A single phenylalanine, sitting in a loop between helices, drew side chains from all three CDRs of this nanobody and from its framework. It belonged to our target, a periplasmic heavy metal sensor from Cytophagia.

Here is the target: MKKLIALCAMMAMFLGLSTKATAQDFDPQAMVQRQLDRISTELSLNKDQVKKLEPIITARMQKMMEFRQAGMEREQMMAEMKKINDSQLESLKAILTPEQLEKYKTMQSQMRQGGPRN

And here is the starting nanobody: EVQLVESGGGLVQPGGSLTLSCAASGFTISYWIMAWYRQAPGKKRELVAGVYTDGSTRYMDSVKGRFTISRDNAKNSVYLQMNSLRAEDTAVYYCAAINPWYGTPEFAYWGQGTLVTVSS

This is the structural model for those sequences.
Amino acid sequence: MKKLIALCAMMAMFLGLSTKATAQDFDPQAMVQRQLDRISTELSLNKDQVKKLEPIITARMQKMMEFRQAGMEREQMMAEMKKINDSQLESLKAILTPEQLEKYKTMQSQMRQGGPRN
Amino acid sequence: EVQLVESGGGLVQPGGSLTLSCAASGFTISYWIMAWYRQAPGKKRELVAGVYTDGSTRYMDSVKGRFTISRDNAKNSVYLQMNSLRAEDTAVYYCAAINPWYGTPEFAYWGQGTLVTVSS
Repeated sequence: MKKLIALCAMMAMFLGLSTKATAQDFDPQAMVQRQLDRISTELSLNKDQVKKLEPIITARMQKMMEFRQAGMEREQMMAEMKKINDSQLESLKAILTPEQLEKYKTMQSQMRQGGPRN
Repeated sequence: EVQLVESGGGLVQPGGSLTLSCAASGFTISYWIMAWYRQAPGKKRELVAGVYTDGSTRYMDSVKGRFTISRDNAKNSVYLQMNSLRAEDTAVYYCAAINPWYGTPEFAYWGQGTLVTVSS
């Protein structure tokens, strides 16, 4: 028990993600779940589609946290996140119908609007 | 043009109450996480309270039980009721609309802030 807890703490410290990732203003796992719930509702996804979509949305959140840990500036982070979002479209074609994919792209476009700098 | 305009800040005595308001224009808050942040002199901006799109809330520990965040999507507004104010609550308070896709302040719209001073 103690060795496992210590190992987990050491891994988190080495990655440099633990405090910022776990101290993120809004819980990343809850954010992923809320996004999945919204996408599922808007696109009328079935259970299998939701299950396949979850790792894609989770991976995007994880990458964003990595970029924050690396100290990436907002403008560069937005550009990198766009590349990730664009690359995920191919995986989404295997999960979503063409109609659902178009709705997803519309939702994503509406959500990618970041606020004004600062 | 997107704007968040805070109001309701001012000078208040310890133990007093104050209600902050944030009116949004140029977008519909119903799709956004709404939050209040504060920044005291020499300190980092910190989350005070947030309300998710489904109405659930979160608070920093030091304000739990004293502050209440609420949203009114029909009025495109968000509020922060602050009770039992203390000197350490003195700060500039910022309204933020946080992109639900990312969940972080780097992807937020920000207001200009309203000053709250708790002093006798």

Every structure and binding effect that follows was computed, and none was measured. Numbering runs sequentially along each chain, with no antibody scheme. Each mutant was made from the best design up to that point, which I'll call the parent.

We began in the binder's CDR3, and the short version for E106Y with F107R was a prediction of worse binding. E106 had formed a salt bridge with target R68 and a backbone hydrogen bond to target R74, while F107 lay against target M77 and M78. The mutant could not be placed reliably. Plausibly, removing an acid and adding an arginine suited this patch of methionines and arginines poorly.

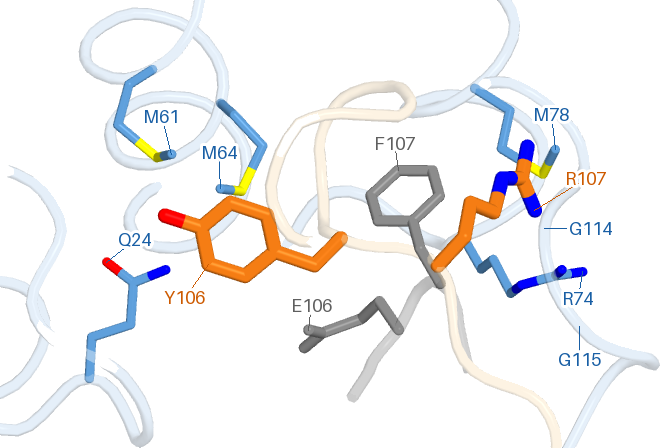
E106Y and F107R are laid onto the parent's pose near target M64, R74 and M78, with old side chains gray, new ones orange and target residues blue. Throughout, dashed lines are the polar contacts of just the one model drawn; the description keeps to bonds found in a majority of the models.

Given Y52L and P100L, the next mutant was expected to fall short of the parent. Y52, in CDR2, had rested on target F26, our loop phenylalanine, and on target R34. In CDR3, the backbone of P100 had hydrogen-bonded to target Q35. No trustworthy pose emerged. Losing proline may have loosened CDR3, but the two changes could not be separated here.

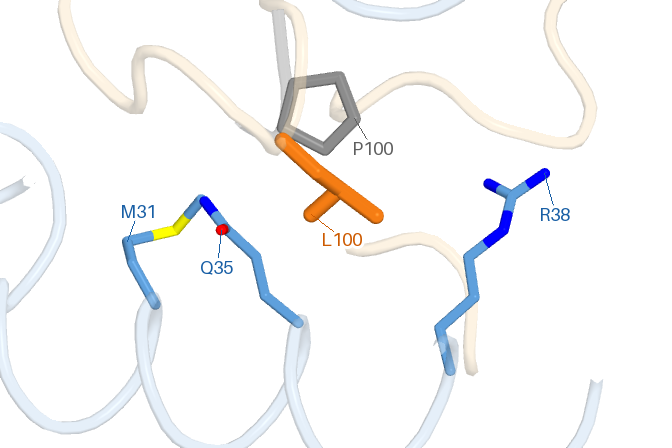
P100L is overlaid on the parent's pose beside target M31, Q35 and R38.

Y52V alone appeared to have no real effect on predicted binding. Valine still touched target F26 and R34, with some reshuffling of CDR3 contacts elsewhere. So the aromatic ring seemed dispensable, which cast some suspicion on P100L in the previous mutant, although leucine is not valine. We kept the tyrosine.

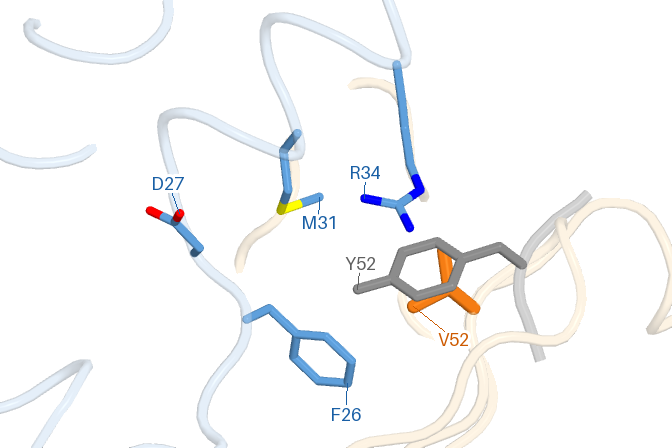
Y52V is shown with target F26, M31 and R34.

Next came R58K with G103L, and relative to the parent, computed binding improved. In CDR2, lysine kept arginine's hydrogen bond to the backbone of target D25 and its contact with target F26. In CDR3, glycine had only grazed target M31, whereas leucine settled against target P28, M31 and M61. Covering that hydrophobic patch was the likelier explanation, though neither change was tested alone. Both were carried forward.

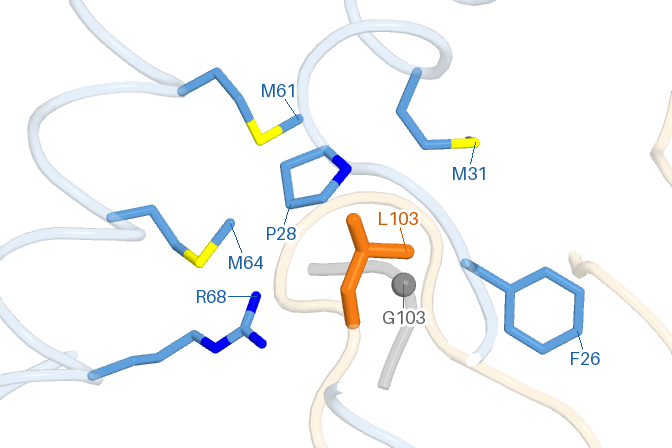
G103L is shown among target P28, M31 and M61, with the old binder laid onto the new pose.

Versus this new parent, the mutant with Y31R and L103G was predicted to be the weaker binder. Y31, in CDR1, had leaned on target R38 and Q110, while arginine merely brushed target E42. Glycine at 103 gave up the packing that leucine had just brought. Either loss could have mattered, and a salt bridge from binder E106 to target R68 evidently did not compensate.

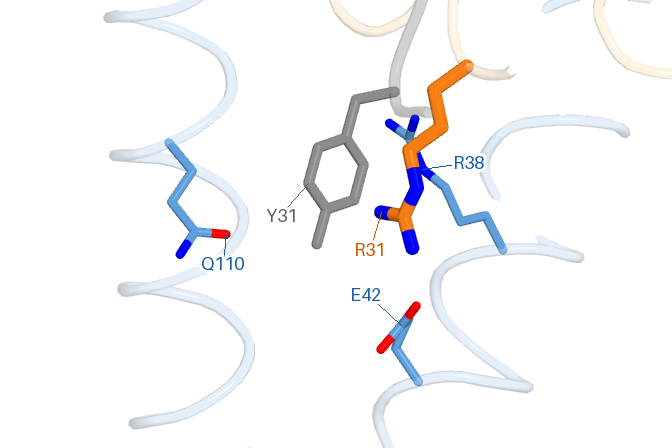
Y31R is shown with target R38, E42 and Q110.

The short version for Y31D with Y52R was far worse predicted binding. Y31 had contacted target R38 and Q110, and Y52 had covered target F26, M31 and R34. You might expect aspartate to welcome a nearby arginine, but there was no reliable pose to show any pairing. I would infer a cost from putting charges where rings had packed, perhaps especially a positive charge beside target R34.

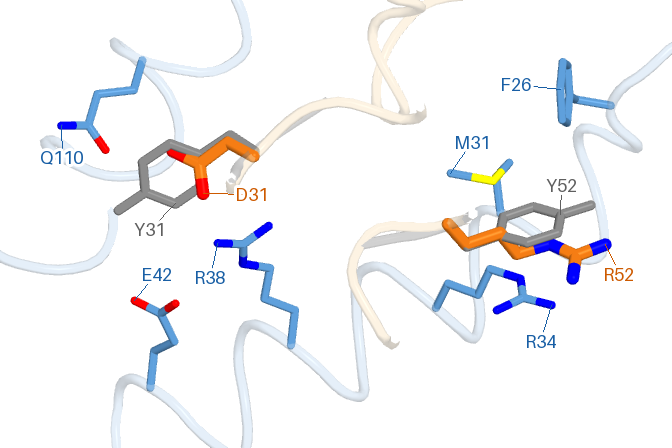
Y31D and Y52R are overlaid on the parent's pose near target F26, R34, R38 and E42.

Given Y31H and F107D, the mutant was expected to fall far below the parent. Y31 had again been lying on target R38 and Q110, and F107 on target R74, M77, M78 and G114. The new contacts were too uncertain to read. Burying aspartate among methionines is costly, which could explain the result, though the histidine may have contributed.

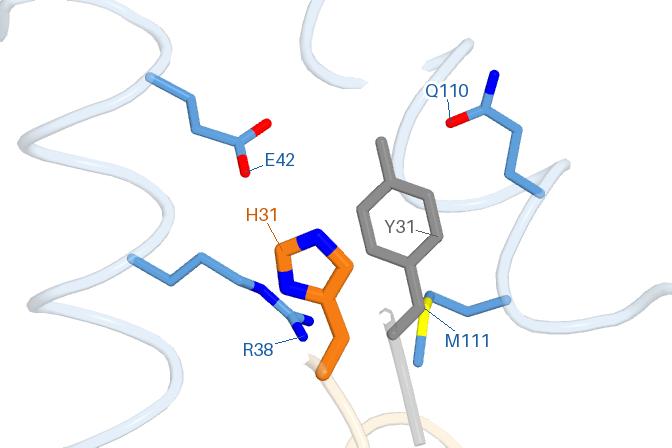
Y31H is shown with target R38, E42, Q110 and M111.

Y31N with W101F appeared to impair modelled binding. Asparagine traded tyrosine's packing for a hydrogen bond to target R38. In CDR3, phenylalanine kept tryptophan's contacts with target R60 and M111 but no longer reached Q108. Binder Y102 also lost target M77, and binder L103 lost target P28. The smaller side chains seemed to give up more surface than the hydrogen bond repaid.

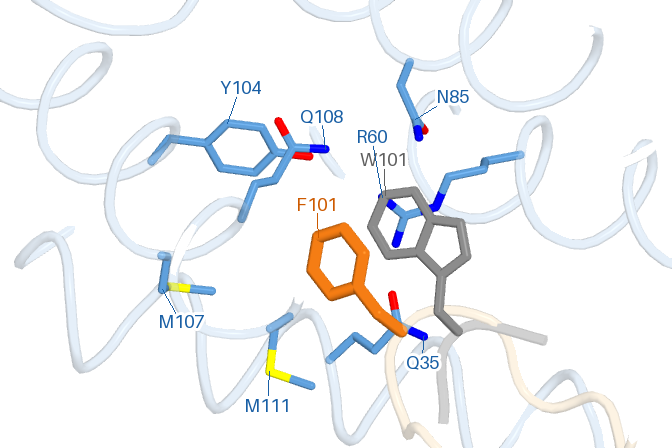
W101F is shown with target R60, Q108 and M111.

Then came K58G with Y102F, and relative to the parent, predicted binding deteriorated sharply. K58 had held the backbone of target D25 and touched target F26, while Y102, in CDR3, sat against target M77. No dependable pose was found. Glycine removed the side chain reaching that target loop, and phenylalanine removed a hydroxyl. The first was the more drastic chemistry, but the blame could not be divided.

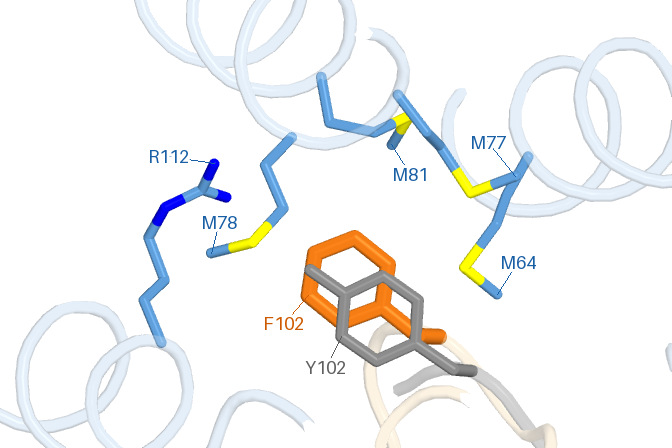
Y102F is shown with target M77, M78, M81 and R112.

Versus the parent, the mutant with E106Y and A108S was computed to be much the weaker binder. The backbone of E106 had bonded to target R74, and A108, also in CDR3, had only skimmed target G115 and P116. With the mutant's placement uncertain, the contacts explained little. Both mutants containing E106Y had fared badly, hinting that negative charge helped near the target's arginines, but each carried a second change.

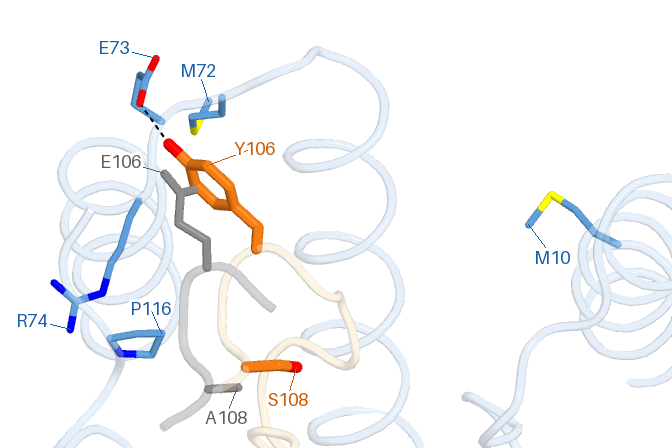
E106Y and A108S are shown with target E73, R74 and P116.

For Y52I with A108L, the short version was a large predicted loss of binding. Y52 had lain across target F26, M31 and R34, and A108 had hardly met the target. Once more there was no credible pose. Since the similar valine had been tolerated at 52, crowding by leucine at 108 was a reasonable suspicion, although valine had been tried in an earlier parent.

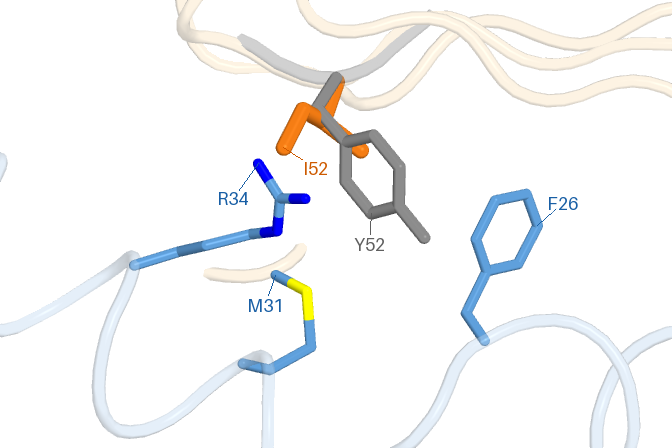
Y52I is overlaid on the parent's pose beside target F26, M31 and R34.

Given T104S, the mutant was expected to surpass the parent. This CDR3 threonine had pressed against target R68, and serine, one methyl group smaller, scarcely touched it. Meanwhile, binder Y102 gained contact with target M81. Why would less contact at 104 help? Perhaps removing the branch let the loop settle better against the methionines. This mutant became the parent.

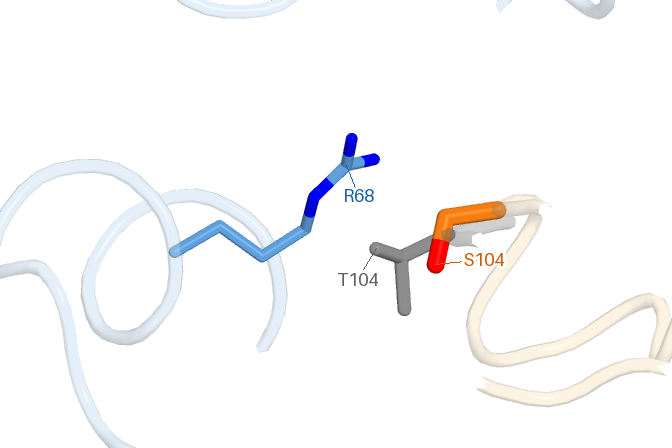
T104S is shown beside target R68.

T53S with N99S appeared to improve predicted binding. In CDR2, threonine had barely reached target R38, but serine hydrogen-bonded to it. In CDR3, S99 kept asparagine's hydrogen bond to the backbone of target M111. Binder W32, in CDR1, now bonded to the backbone of target Q110 and lay against target M111 and Q113, while binder W101 lost target Q35, I57 and M61. The smaller side chains may have allowed a better overall fit. The credit belonged to the pair, and both went forward.

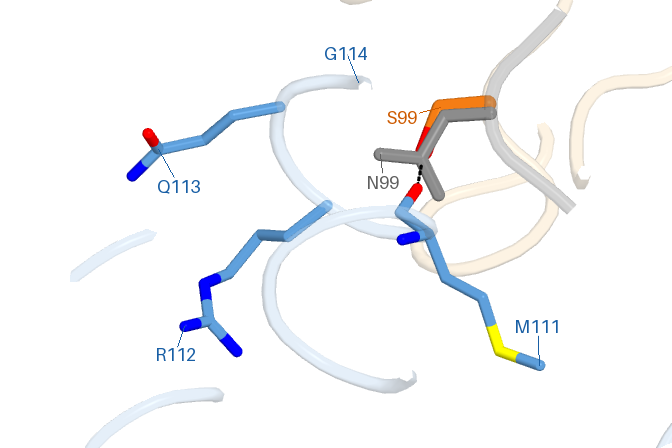
N99S is shown with target M111, R112, Q113 and G114.

We moved to L103P, and relative to the parent, modelled binding deteriorated. Leucine had touched target P28, M31, M61 and M64, with a backbone hydrogen bond to target R68. Proline kept only M31 and M61 of these, and the pose shifted. Being nonpolar was apparently not enough, since proline has a shorter reach and constrains the backbone.

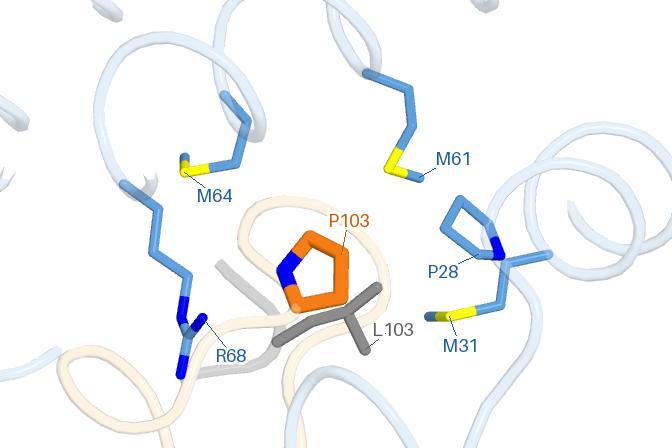
L103P is shown with target P28, M31, M61, M64 and R68.

Versus the parent, the mutant with L103G and S104T was predicted to bind far more weakly. Both changes restored starting residues. Glycine retained just a glancing contact with target M31, while threonine touched target R68, as serine had in this parent. Binder W32 also lost target M111 and G114. The result fitted the earlier signs that this loop did best with bulk at 103 and a small neighbour at 104.

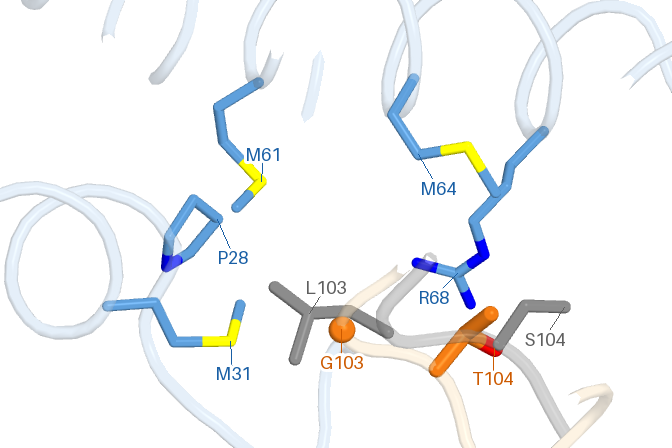
L103G and S104T are shown with target P28, M31, M61, M64 and R68.

The short version for I33P was far worse computed binding. This CDR1 position touched target F26 and M31 both before and after, so its own contacts did not explain the drop. However, the pose shifted, and binder W32, W101 and Y102 lost target M111, M81 and M77, respectively. Proline may have distorted the backbone, with effects that spread across the interface.

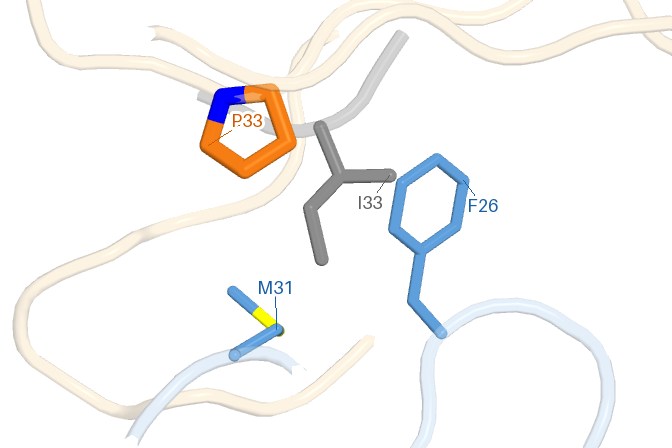
I33P is shown with target F26 and M31.

Given S56N, the mutant was expected to fall short of the parent. This CDR2 serine had hydrogen-bonded to target R34, which asparagine hardly touched, and binder P105 lost its contact with target T22. Asparagine can make hydrogen bonds too, but its longer side chain presumably had unsuitable geometry here.

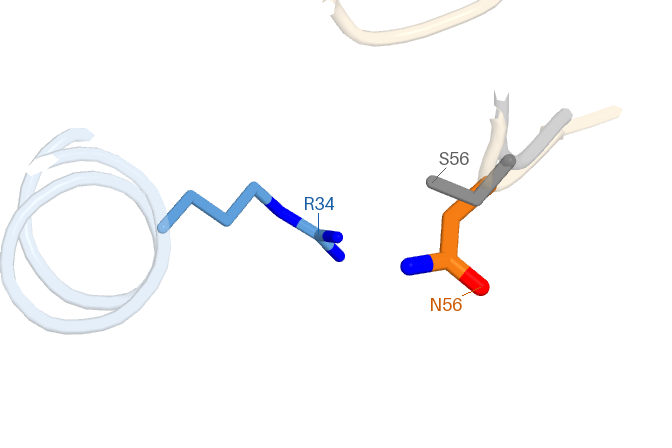
S56N is shown beside target R34.

The best design overall therefore carried T53S, R58K, N99S, G103L and T104S. It was predicted to bind far better than the starting nanobody, and its interface was modelled with confidence.

Here is its sequence: EVQLVESGGGLVQPGGSLTLSCAASGFTISYWIMAWYRQAPGKKRELVAGVYSDGSTKYMDSVKGRFTISRDNAKNSVYLQMNSLRAEDTAVYYCAAISPWYLSPEFAYWGQGTLVTVSS

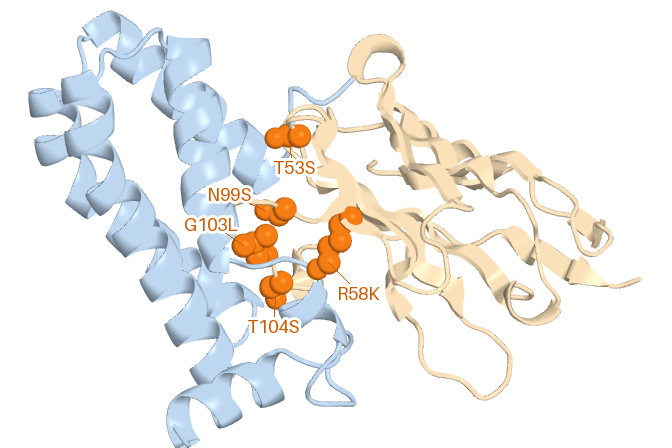
The whole final complex is shown with the target pale blue, the binder pale orange and the side chains that differ from the start as orange spheres.

So what did this target want from a binder? The predictions favored hydrophobic CDR3 side chains spread over its methionines: leucine at 103 against target P28, M31, M61 and M64, tryptophan at 101 against target M81 and M111, and aromatics at 102 and 107 against target M77 and M78. Around target F26, they favored nonpolar packing from binder I33 and position 52, where valine matched tyrosine in the starting design, with K58 holding the backbone of target D25. Binder Y31 and W32 added aromatic contact around target Q110 and M111.

Near the target's arginines, the best model used small or acidic side chains: S53 at target R38, D54 and S56 at target R34, S104 at target R68, and E106, through its backbone, at target R74. Another serine, S99, bonded to the backbone of target M111.

The predictions argued most directly against proline at binder positions 33 and 103 and asparagine at 56. Less certainly, because those changes came in pairs, they argued against glycine at 58 or 103, charge at 52 or 107, a larger residue at 108, and replacing Y31, P100 or E106.